The starting design is a nanobody modelled against the FKBP-type PPIase domain of the 46 kDa FK506-binding nuclear protein from Spodoptera frugiperda.

Target: GKVVMVYYEGRLKQNNKMFDNCVKGPGFKFRLGSKEVISGWDVGIAGMKVGGKRKIVCPPAMAYGAKGSPPVIPPNSTLVFEVDLKNVK

Starting binder: EVKLVESGGGLVQPGGSLRLSCAASGFDMGQYIVGWYRQTPGKQRDLVADIYGPDYTSYGDSVKGRFTISRDNTKNTVYLQMNSLKPEDTAVYYCAAGRVVQLQYVYWGQGTQVTVSS

This is the structural model for those sequences.
């Protein structure tokens, strides 16, 4: 339930294409464990410490599944994130 | 402060056109999925159109061929060109934005009224 701020890069596993990043400024802010983001993030970021870095691999079941999120995320995509926890409030 | 401001609504006759604008401050709109939604009293908000990156757009079935969403990154603004307007298009139109990993849009404007009536 805590609010976190992260830097991240997100890529499709199949072709290593980056689809999003946040690497400047105060970071991307969200409430952890609240289903504001894909479940792979809620699970994968839990327990990180400020200053910690983690590679998070989200299989389709923990991301957008068989449907994907057109037009950005194709069906059945595994997403790979490099996450840097910048702050916890 | 993150802010979305809609403009361009008004009263127009059936068959007419309007162009809505959604100007963003406090974030780079180009890194967000940006959408237009509309709501009539007593109904849920319906997706009208959304845009991500330079080439990705989608439209609700009832507006395909009549509405065009576009973006001007130099002005940090998204537009909705509405042509061949019908009385059924009467609604409050909202701009909203979110990142790919977010399950719901997190930034919403306050809305602009579009009324299509003789």
């Amino acid at each position: 339930g805590k609010v976190v701020m992260v830097y991240y890069e997100g890529r499709l596993k199949q072709n290593n294409k980056m689809f999003d990043n946040c690497v400047k400024g105060p970071g991307f802010k969200f409430r952890l464990g609240s289903k504001e983001v894909i479940s792979g993030w809620d699970v994968g970021i839990a327990g990180m410490k400020v200053g910690g870095k983690r590679k998070i691999v989200c299989p389709p079941a923990m991301a957008y599944g068989a449907k994907g999120s057109p037009p950005v995320i194709p069906p059945n995509s595994t997403l790979v994130f490099e996450v840097d926890l910048k702050n916890v409030k | 402060e993150v802010k979305l401001v809609e403009s361009g609504g008004g009263l127009v006759q059936p068959g007419g056109s309007l162009r809505l604008s959604c100007a963003a401050s406090g974030f780079d709109m180009g890194q967000y999925i940006v959408g237009w939604y509309r709501q009539t009293p007593g109904k849920q908000r319906d997706l009208v159109a959304d845009i991500y990156g330079p080439d990705y757009t989608s439209y609700g079935d009832s507006v395909k061929g009549r509405f065009t969403i576009s973006r001007d990154n130099t002005k940090n603004t998204v537009y909705l060109q509405m042509n061949s307007l019908k009385p059924e298009d009467t609604a409050v139109y909202y701009c909203a934005a979110g990142r790919v990993v977010q399950l719901q849009y997190v930034y919403w404007g306050q809305g602009t009224q579009v009324t299509v009536s003789s």

The binder's CDR3 loop provides most of the interface, placing V101 among the target's aromatic F28, W41 and F81, while CDR2 rests against target P71 and V72. Numbering is sequential along each chain, not an antibody scheme. All structures and binding effects here are computed, with nothing measured in the laboratory.

## Candidate 1

Problem: Binder Y52 hydrogen-bonds to target F19's backbone and touches V72. Binder R99 forms a salt bridge with target D20, hydrogen-bonds to Y8 and N21's backbone, and touches F28. What do Y52F and R99M do?

Solution: The pair is predicted to be harmful, and no reliable pose emerges. Both edits remove hydrogen-bonding groups, a plausible cost, but their effects cannot be separated.

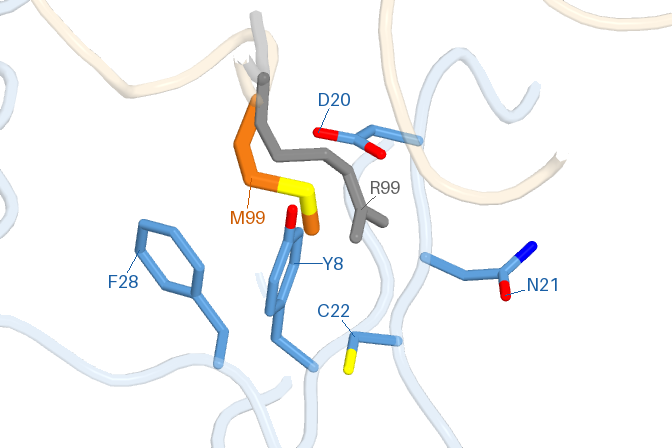
R99M near target Y8, D20 and F28, with the old side chain gray, the new one orange and target residues blue. Each close-up shows one of several predicted models, with close polar atoms joined by dashes; a bond that most other predictions lack is treated as absent in the text.

## Candidate 2

Problem: Binder V100 nestles against target F19, V72 and I73, and its backbone hydrogen-bonds to Y64. How does V100Y fare?

Solution: The prediction is harmful, with the binder's placement uncertain. Tyrosine may be too bulky for this space.

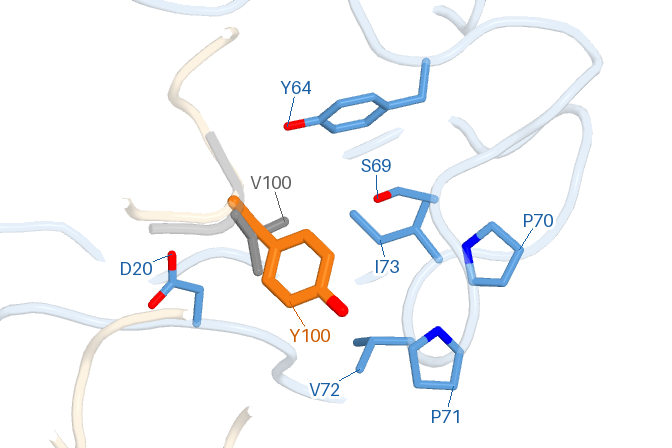
V100Y among target Y64, V72 and I73.

## Candidate 3

Problem: What about V100F, which brings a ring without a hydroxyl to the same target F19, V72 and I73?

Solution: It too is predicted to be harmful and yields no dependable pose. Size or shape therefore seems a likelier obstacle than tyrosine's hydroxyl.

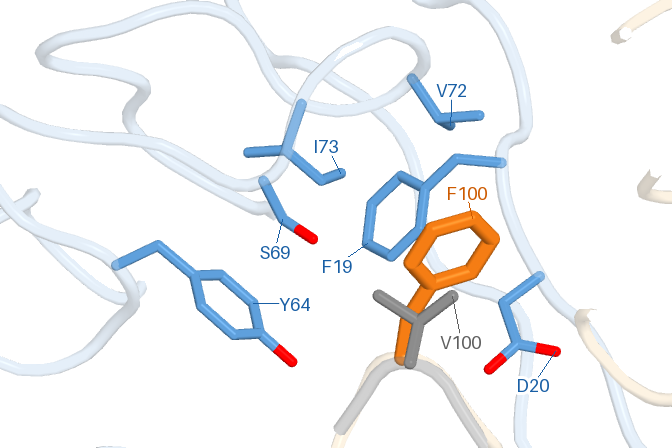
V100F beside target F19, V72 and I73.

## Candidate 4

Problem: Binder Q102 lies against target F28. What follows from Q102R?

Solution: A harmful effect is predicted. The new contacts are unresolved, so whether length or charge matters is unclear.

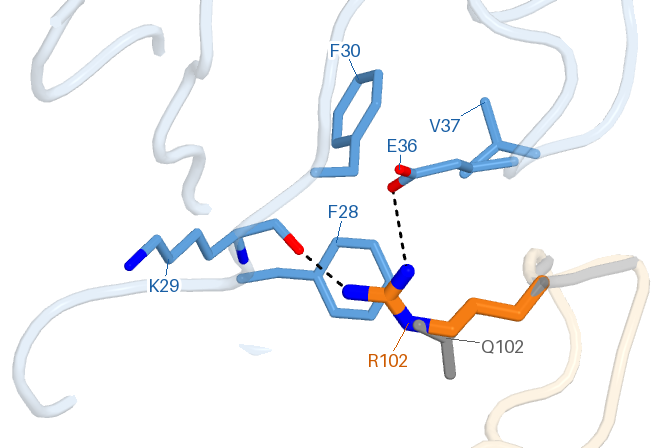
Q102R near target F28, K29 and E36.

## Candidate 5

Problem: Binder Q31 grazes target D20 and N21, both polar partners of binder R99. How do Q31Y and R99I fare?

Solution: Together they are predicted to be harmful, leaving the pose in doubt. Isoleucine cannot replace arginine's salt bridge or side-chain hydrogen bonds, though Q31Y may contribute.

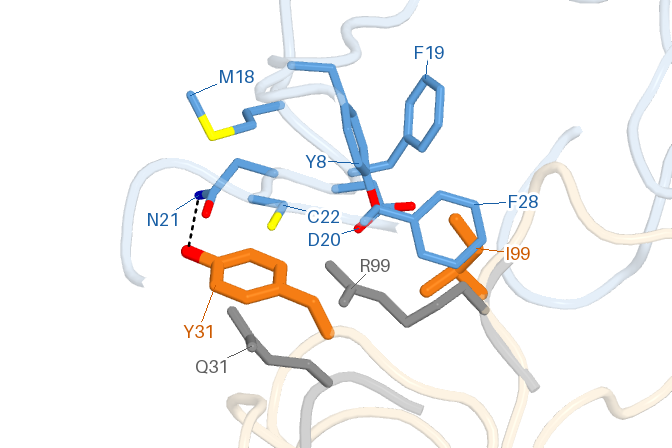
R99I and Q31Y near target Y8, D20 and N21.

## Candidate 6

Problem: Binder L103 contacts target K35 through I38 and Y64, sharing a backbone hydrogen bond with E36. Binder Y52 meets target F19 and V72. What do Y52R and L103V do?

Solution: This combination is predicted to be harmful, with no trustworthy placement. Losing the aromatic ring or shortening the leucine could each weaken packing.

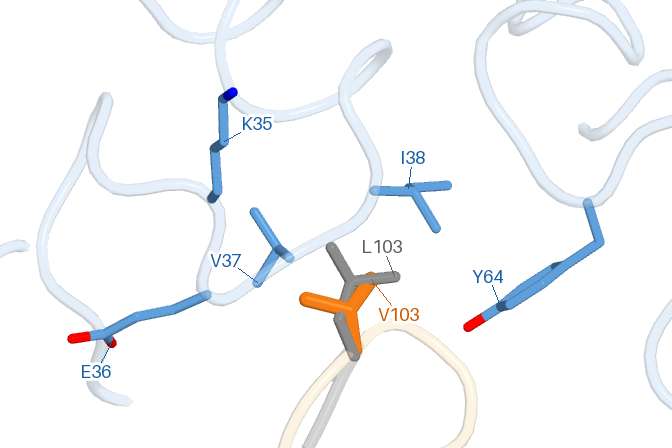
L103V beside target V37, I38 and Y64.

## Candidate 7

Problem: Binder V101 sits among target F28, W41 and F81, hydrogen-bonded backbone to backbone with I38. Binder Q104 has no stable partner. What happens with V101Y and Q104Y?

Solution: They are predicted to be harmful, and the pose is unsettled. Y101 may overfill the aromatic pocket, but that edit is not isolated.

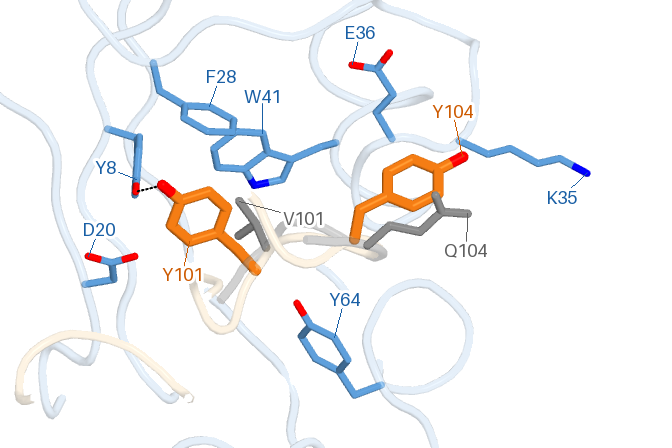
V101Y and Q104Y near target F28, K35 and W41.

## Candidate 8

Problem: L103P replaces the binder leucine that spans target K35 through I38 and Y64 and hydrogen-bonds to E36. What is the effect?

Solution: The edit is predicted to be helpful, and this candidate becomes the current lead. P103 still touches target V37, I38 and Y64, but loses K35 and E36, including the hydrogen bond. Contacts alone do not explain the gain; proline's ring may hold the loop in a suitable shape.

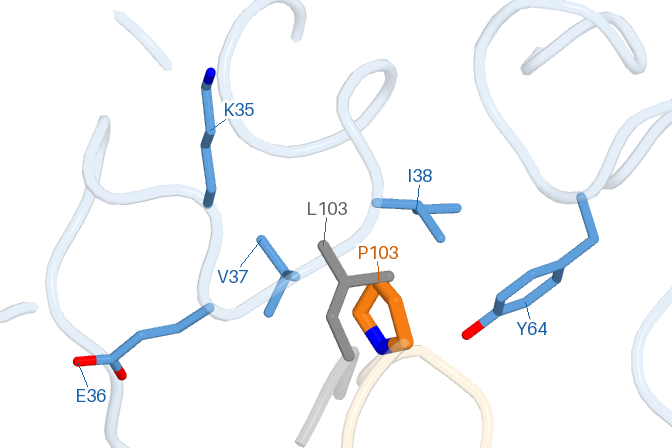
L103P beside target E36, V37, I38 and Y64.

## Candidate 9

Problem: V100I adds one carbon to the binder side chain facing target F19, V72 and I73. How does it compare with the current lead?

Solution: Even this edit is predicted to be harmful, with no clear pose. Taken with tyrosine and phenylalanine, it suggests little room beyond valine.

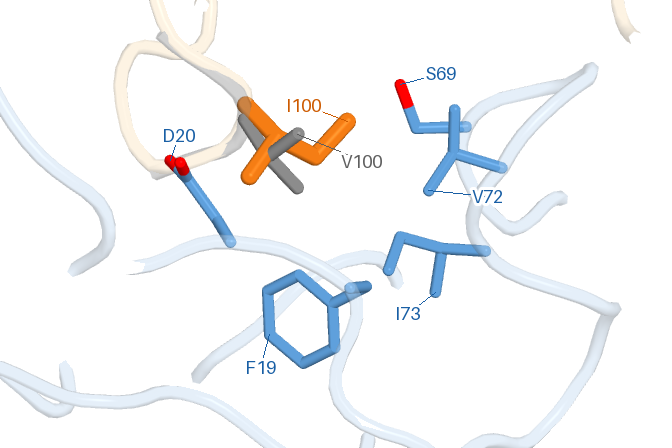
V100I near target F19, V72 and I73.

## Candidate 10

Problem: Binder I33 just brushes target V72. What does I33V change?

Solution: It is predicted to be harmless, without a gain, and is not kept. V33 brushes V72 too, so the missing carbon probably contributes little.

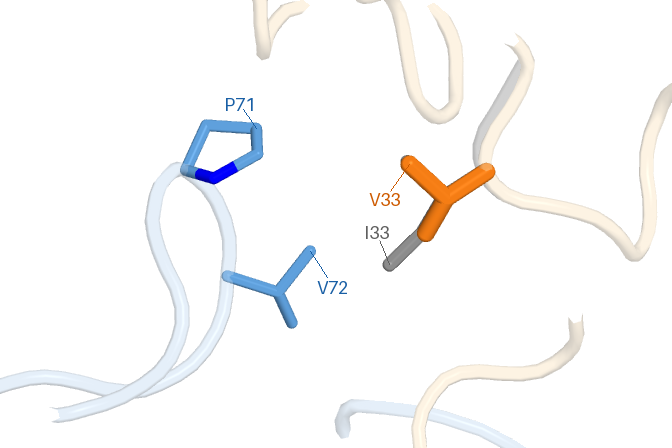
I33V near target P71 and V72.

## Candidate 11

Problem: How does V101K fare where the binder's valine meets target F28, W41 and F81?

Solution: It is predicted to be very harmful, and no reliable complex results. Burying a long, charged side chain among nonpolar rings is probably costly.

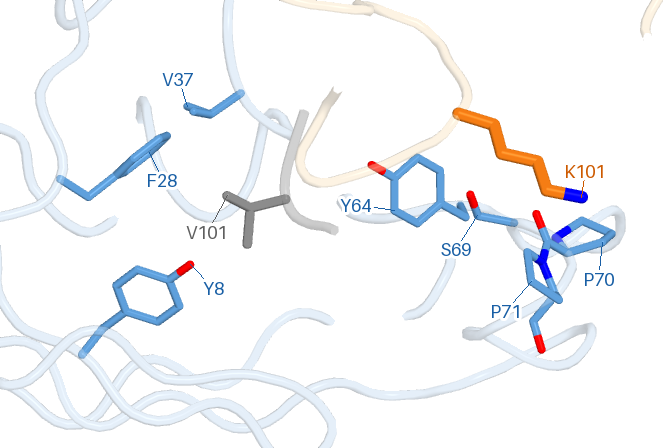
V101K laid onto the earlier design's pose, near target Y8, F28 and Y64.

## Candidate 12

Problem: Binder Y56 rests on target P71, while binder R99 engages target Y8, D20, N21 and F28. What do Y56V and R99H do?

Solution: The prediction is strongly harmful, with placement unresolved. Histidine, shorter and mostly neutral, probably cannot maintain the salt bridge, although Y56V may also matter.

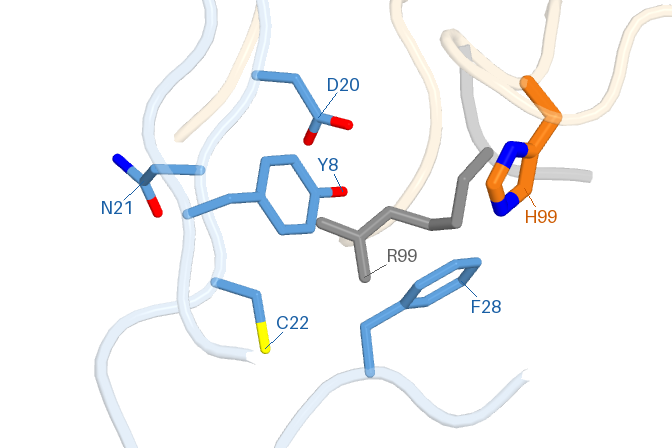
R99H near target Y8, D20 and F28.

## Candidate 13

Problem: Binder S58 makes no lasting contact, while nearby Y56 lies on target P71. What follows from Y56Q with S58R?

Solution: The pair is predicted to be helpful, and both edits join the current lead. Q56 preserves the P71 contact, while R58 leans on target P70 and hydrogen-bonds to its backbone. Arginine's reach may explain the gain, but neither edit is tested alone.

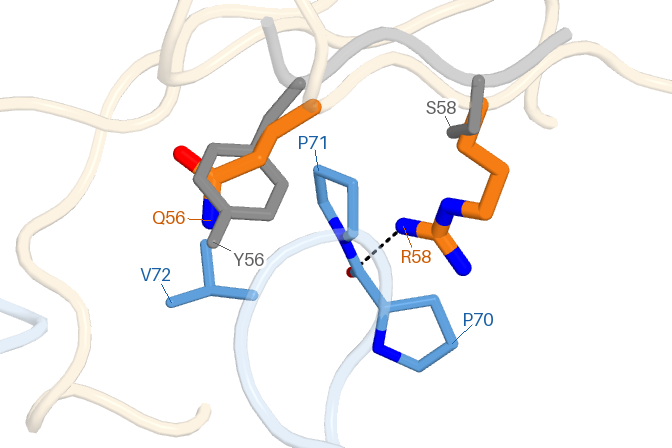
Y56Q and S58R beside target P70, P71 and V72.

## Candidate 14

Problem: Binder V100 touches target F19, V72 and I73, and binder P103 touches target V37, I38 and Y64. How do V100N and P103K fare?

Solution: They are predicted to be very harmful, giving no dependable pose. Both put polar groups against largely nonpolar surfaces, a likely mismatch.

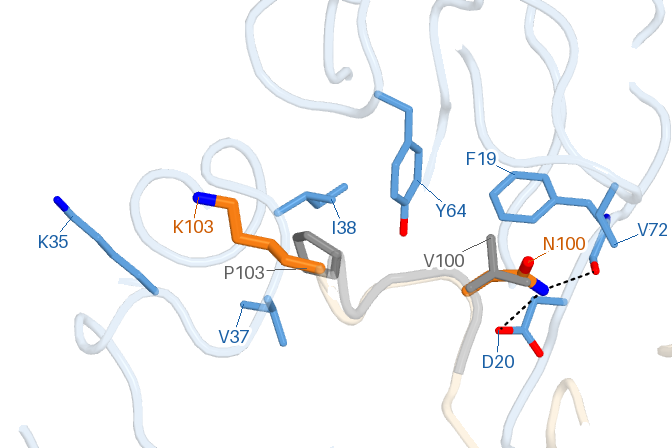
V100N and P103K near target F19, V37, Y64 and V72.

## Candidate 15

Problem: Binder D50 skims target P70 and P71, and binder T57 skims P71. What do D50T and T57I do?

Solution: A strongly harmful effect is predicted, and the pose becomes uncertain. Such faint original contacts do not explain it.

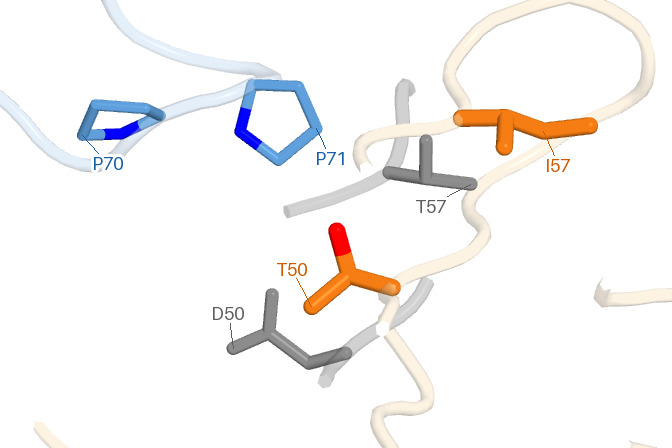
D50T and T57I near target P70 and P71.

## Candidate 16

Problem: In the current lead, binder I33 presses against target V72, and binder P103 against target V37, I38 and Y64. What happens with I33E and P103L?

Solution: Together they are predicted to be very harmful, with no settled placement. A charge beside nonpolar V72 may be unfavorable, and the reversion to leucine could contribute.

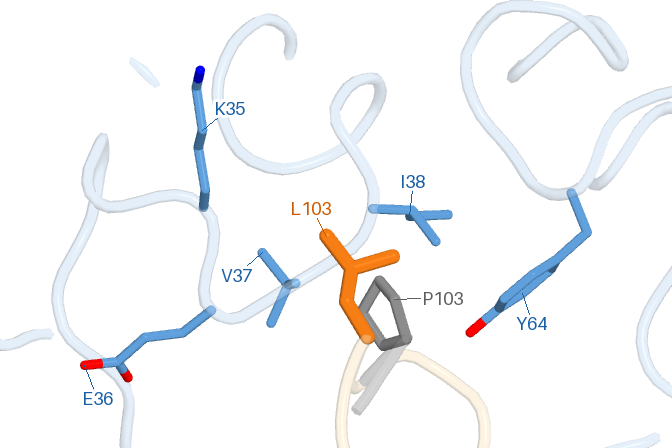
P103L beside target V37, I38 and Y64.

## Candidate 17

Problem: Binder Q31 now hydrogen-bonds to target N21's backbone. What if Q31K accompanies the same P103L reversion?

Solution: This pair is predicted to be harmless, roughly matching the current lead, which stays. K31 keeps the backbone bond and adds one to N21's side chain, while L103 regains its original contacts. These may offset the loss of proline. The comparison points toward I33E as the main difficulty in candidate 16.

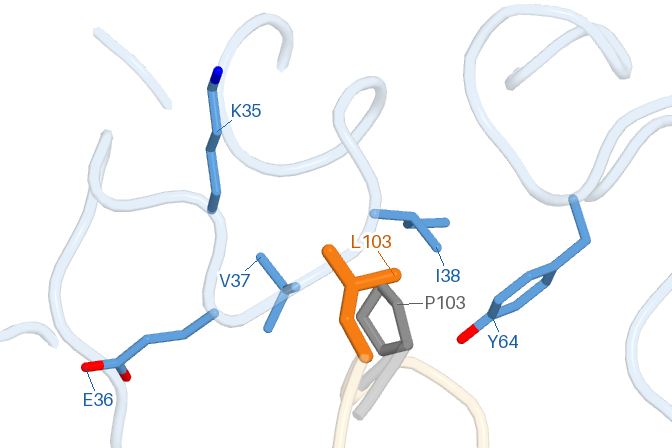
P103L near target K35, E36 and Y64.

## Candidate 18

Problem: Binder G98 and Q104 flank the contacting stretch of CDR3 without consistently touching the target. What do G98R and Q104R do?

Solution: They are predicted to be very helpful, and both enter the current lead. R98 hydrogen-bonds to target S69 and P70's backbone, and R104 to target K35's backbone. Long hydrogen-bond donors seem to reach polar groups around the pocket, though each edit's share is unknown.

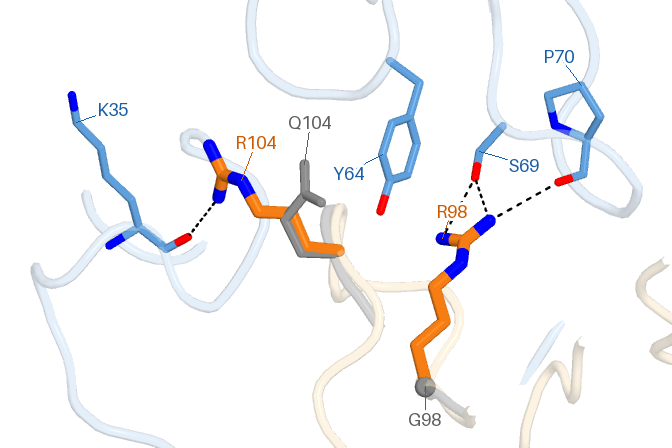
G98R and Q104R near target K35, S69 and P70.

## Candidate 19

Problem: Binder T57 lightly touches target P71, and binder V106 has no regular partner. How do T57I and V106P fare?

Solution: The prediction is harmless but no better, so neither is kept. I57 still grazes P71, P106 gains no partner, and binder R98 loses its bond to target P70's backbone. Tolerance of T57I casts suspicion on D50T in candidate 15, although the lead has changed since.

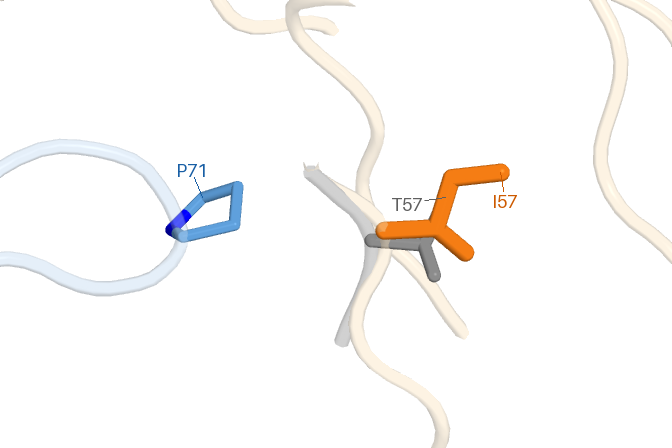
T57I beside target P71.

## What the target wants

The best design overall is candidate 18, carrying Y56Q, S58R, G98R, L103P and Q104R. It is predicted to be far better than the start, with a confidently modelled interface.

Final binder: EVKLVESGGGLVQPGGSLRLSCAASGFDMGQYIVGWYRQTPGKQRDLVADIYGPDQTRYGDSVKGRFTISRDNTKNTVYLQMNSLKPEDTAVYYCAARRVVQPRYVYWGQGTQVTVSS

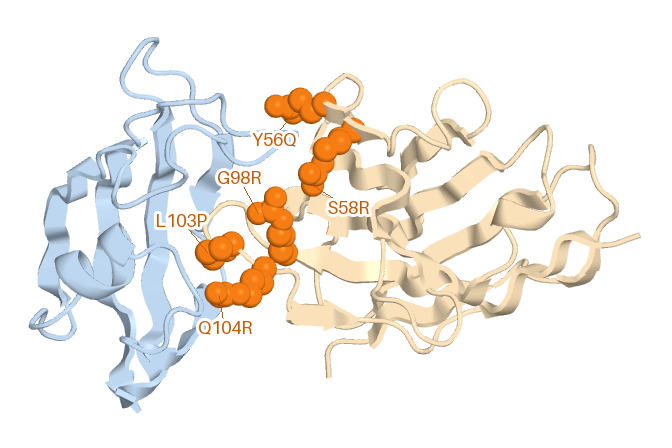
The whole final complex, with the target pale blue, the binder pale orange and side chains that differ from the start as orange spheres.

The predictions favor a compact, nonpolar center in CDR3: binder V100 against target F19, V72 and I73, and binder V101 in the aromatic pocket. At binder position 103 they favor proline against target V37, I38 and Y64, with leucine comparable when paired with Q31K.

Around that center, they favor long hydrogen-bond donors. Binder R99 pairs with target D20, while binder R58, R98 and R104 reach the target's loop backbones at P70 and K35. The evidence for these arginines, and for retaining binder Y52, comes from paired edits.

The predictions argue against enlarging binder V100, putting lysine at 101 or putting arginine at 102. Less directly, they discourage a bulky ring at 101, a negative charge at 33, and replacing D50 or R99.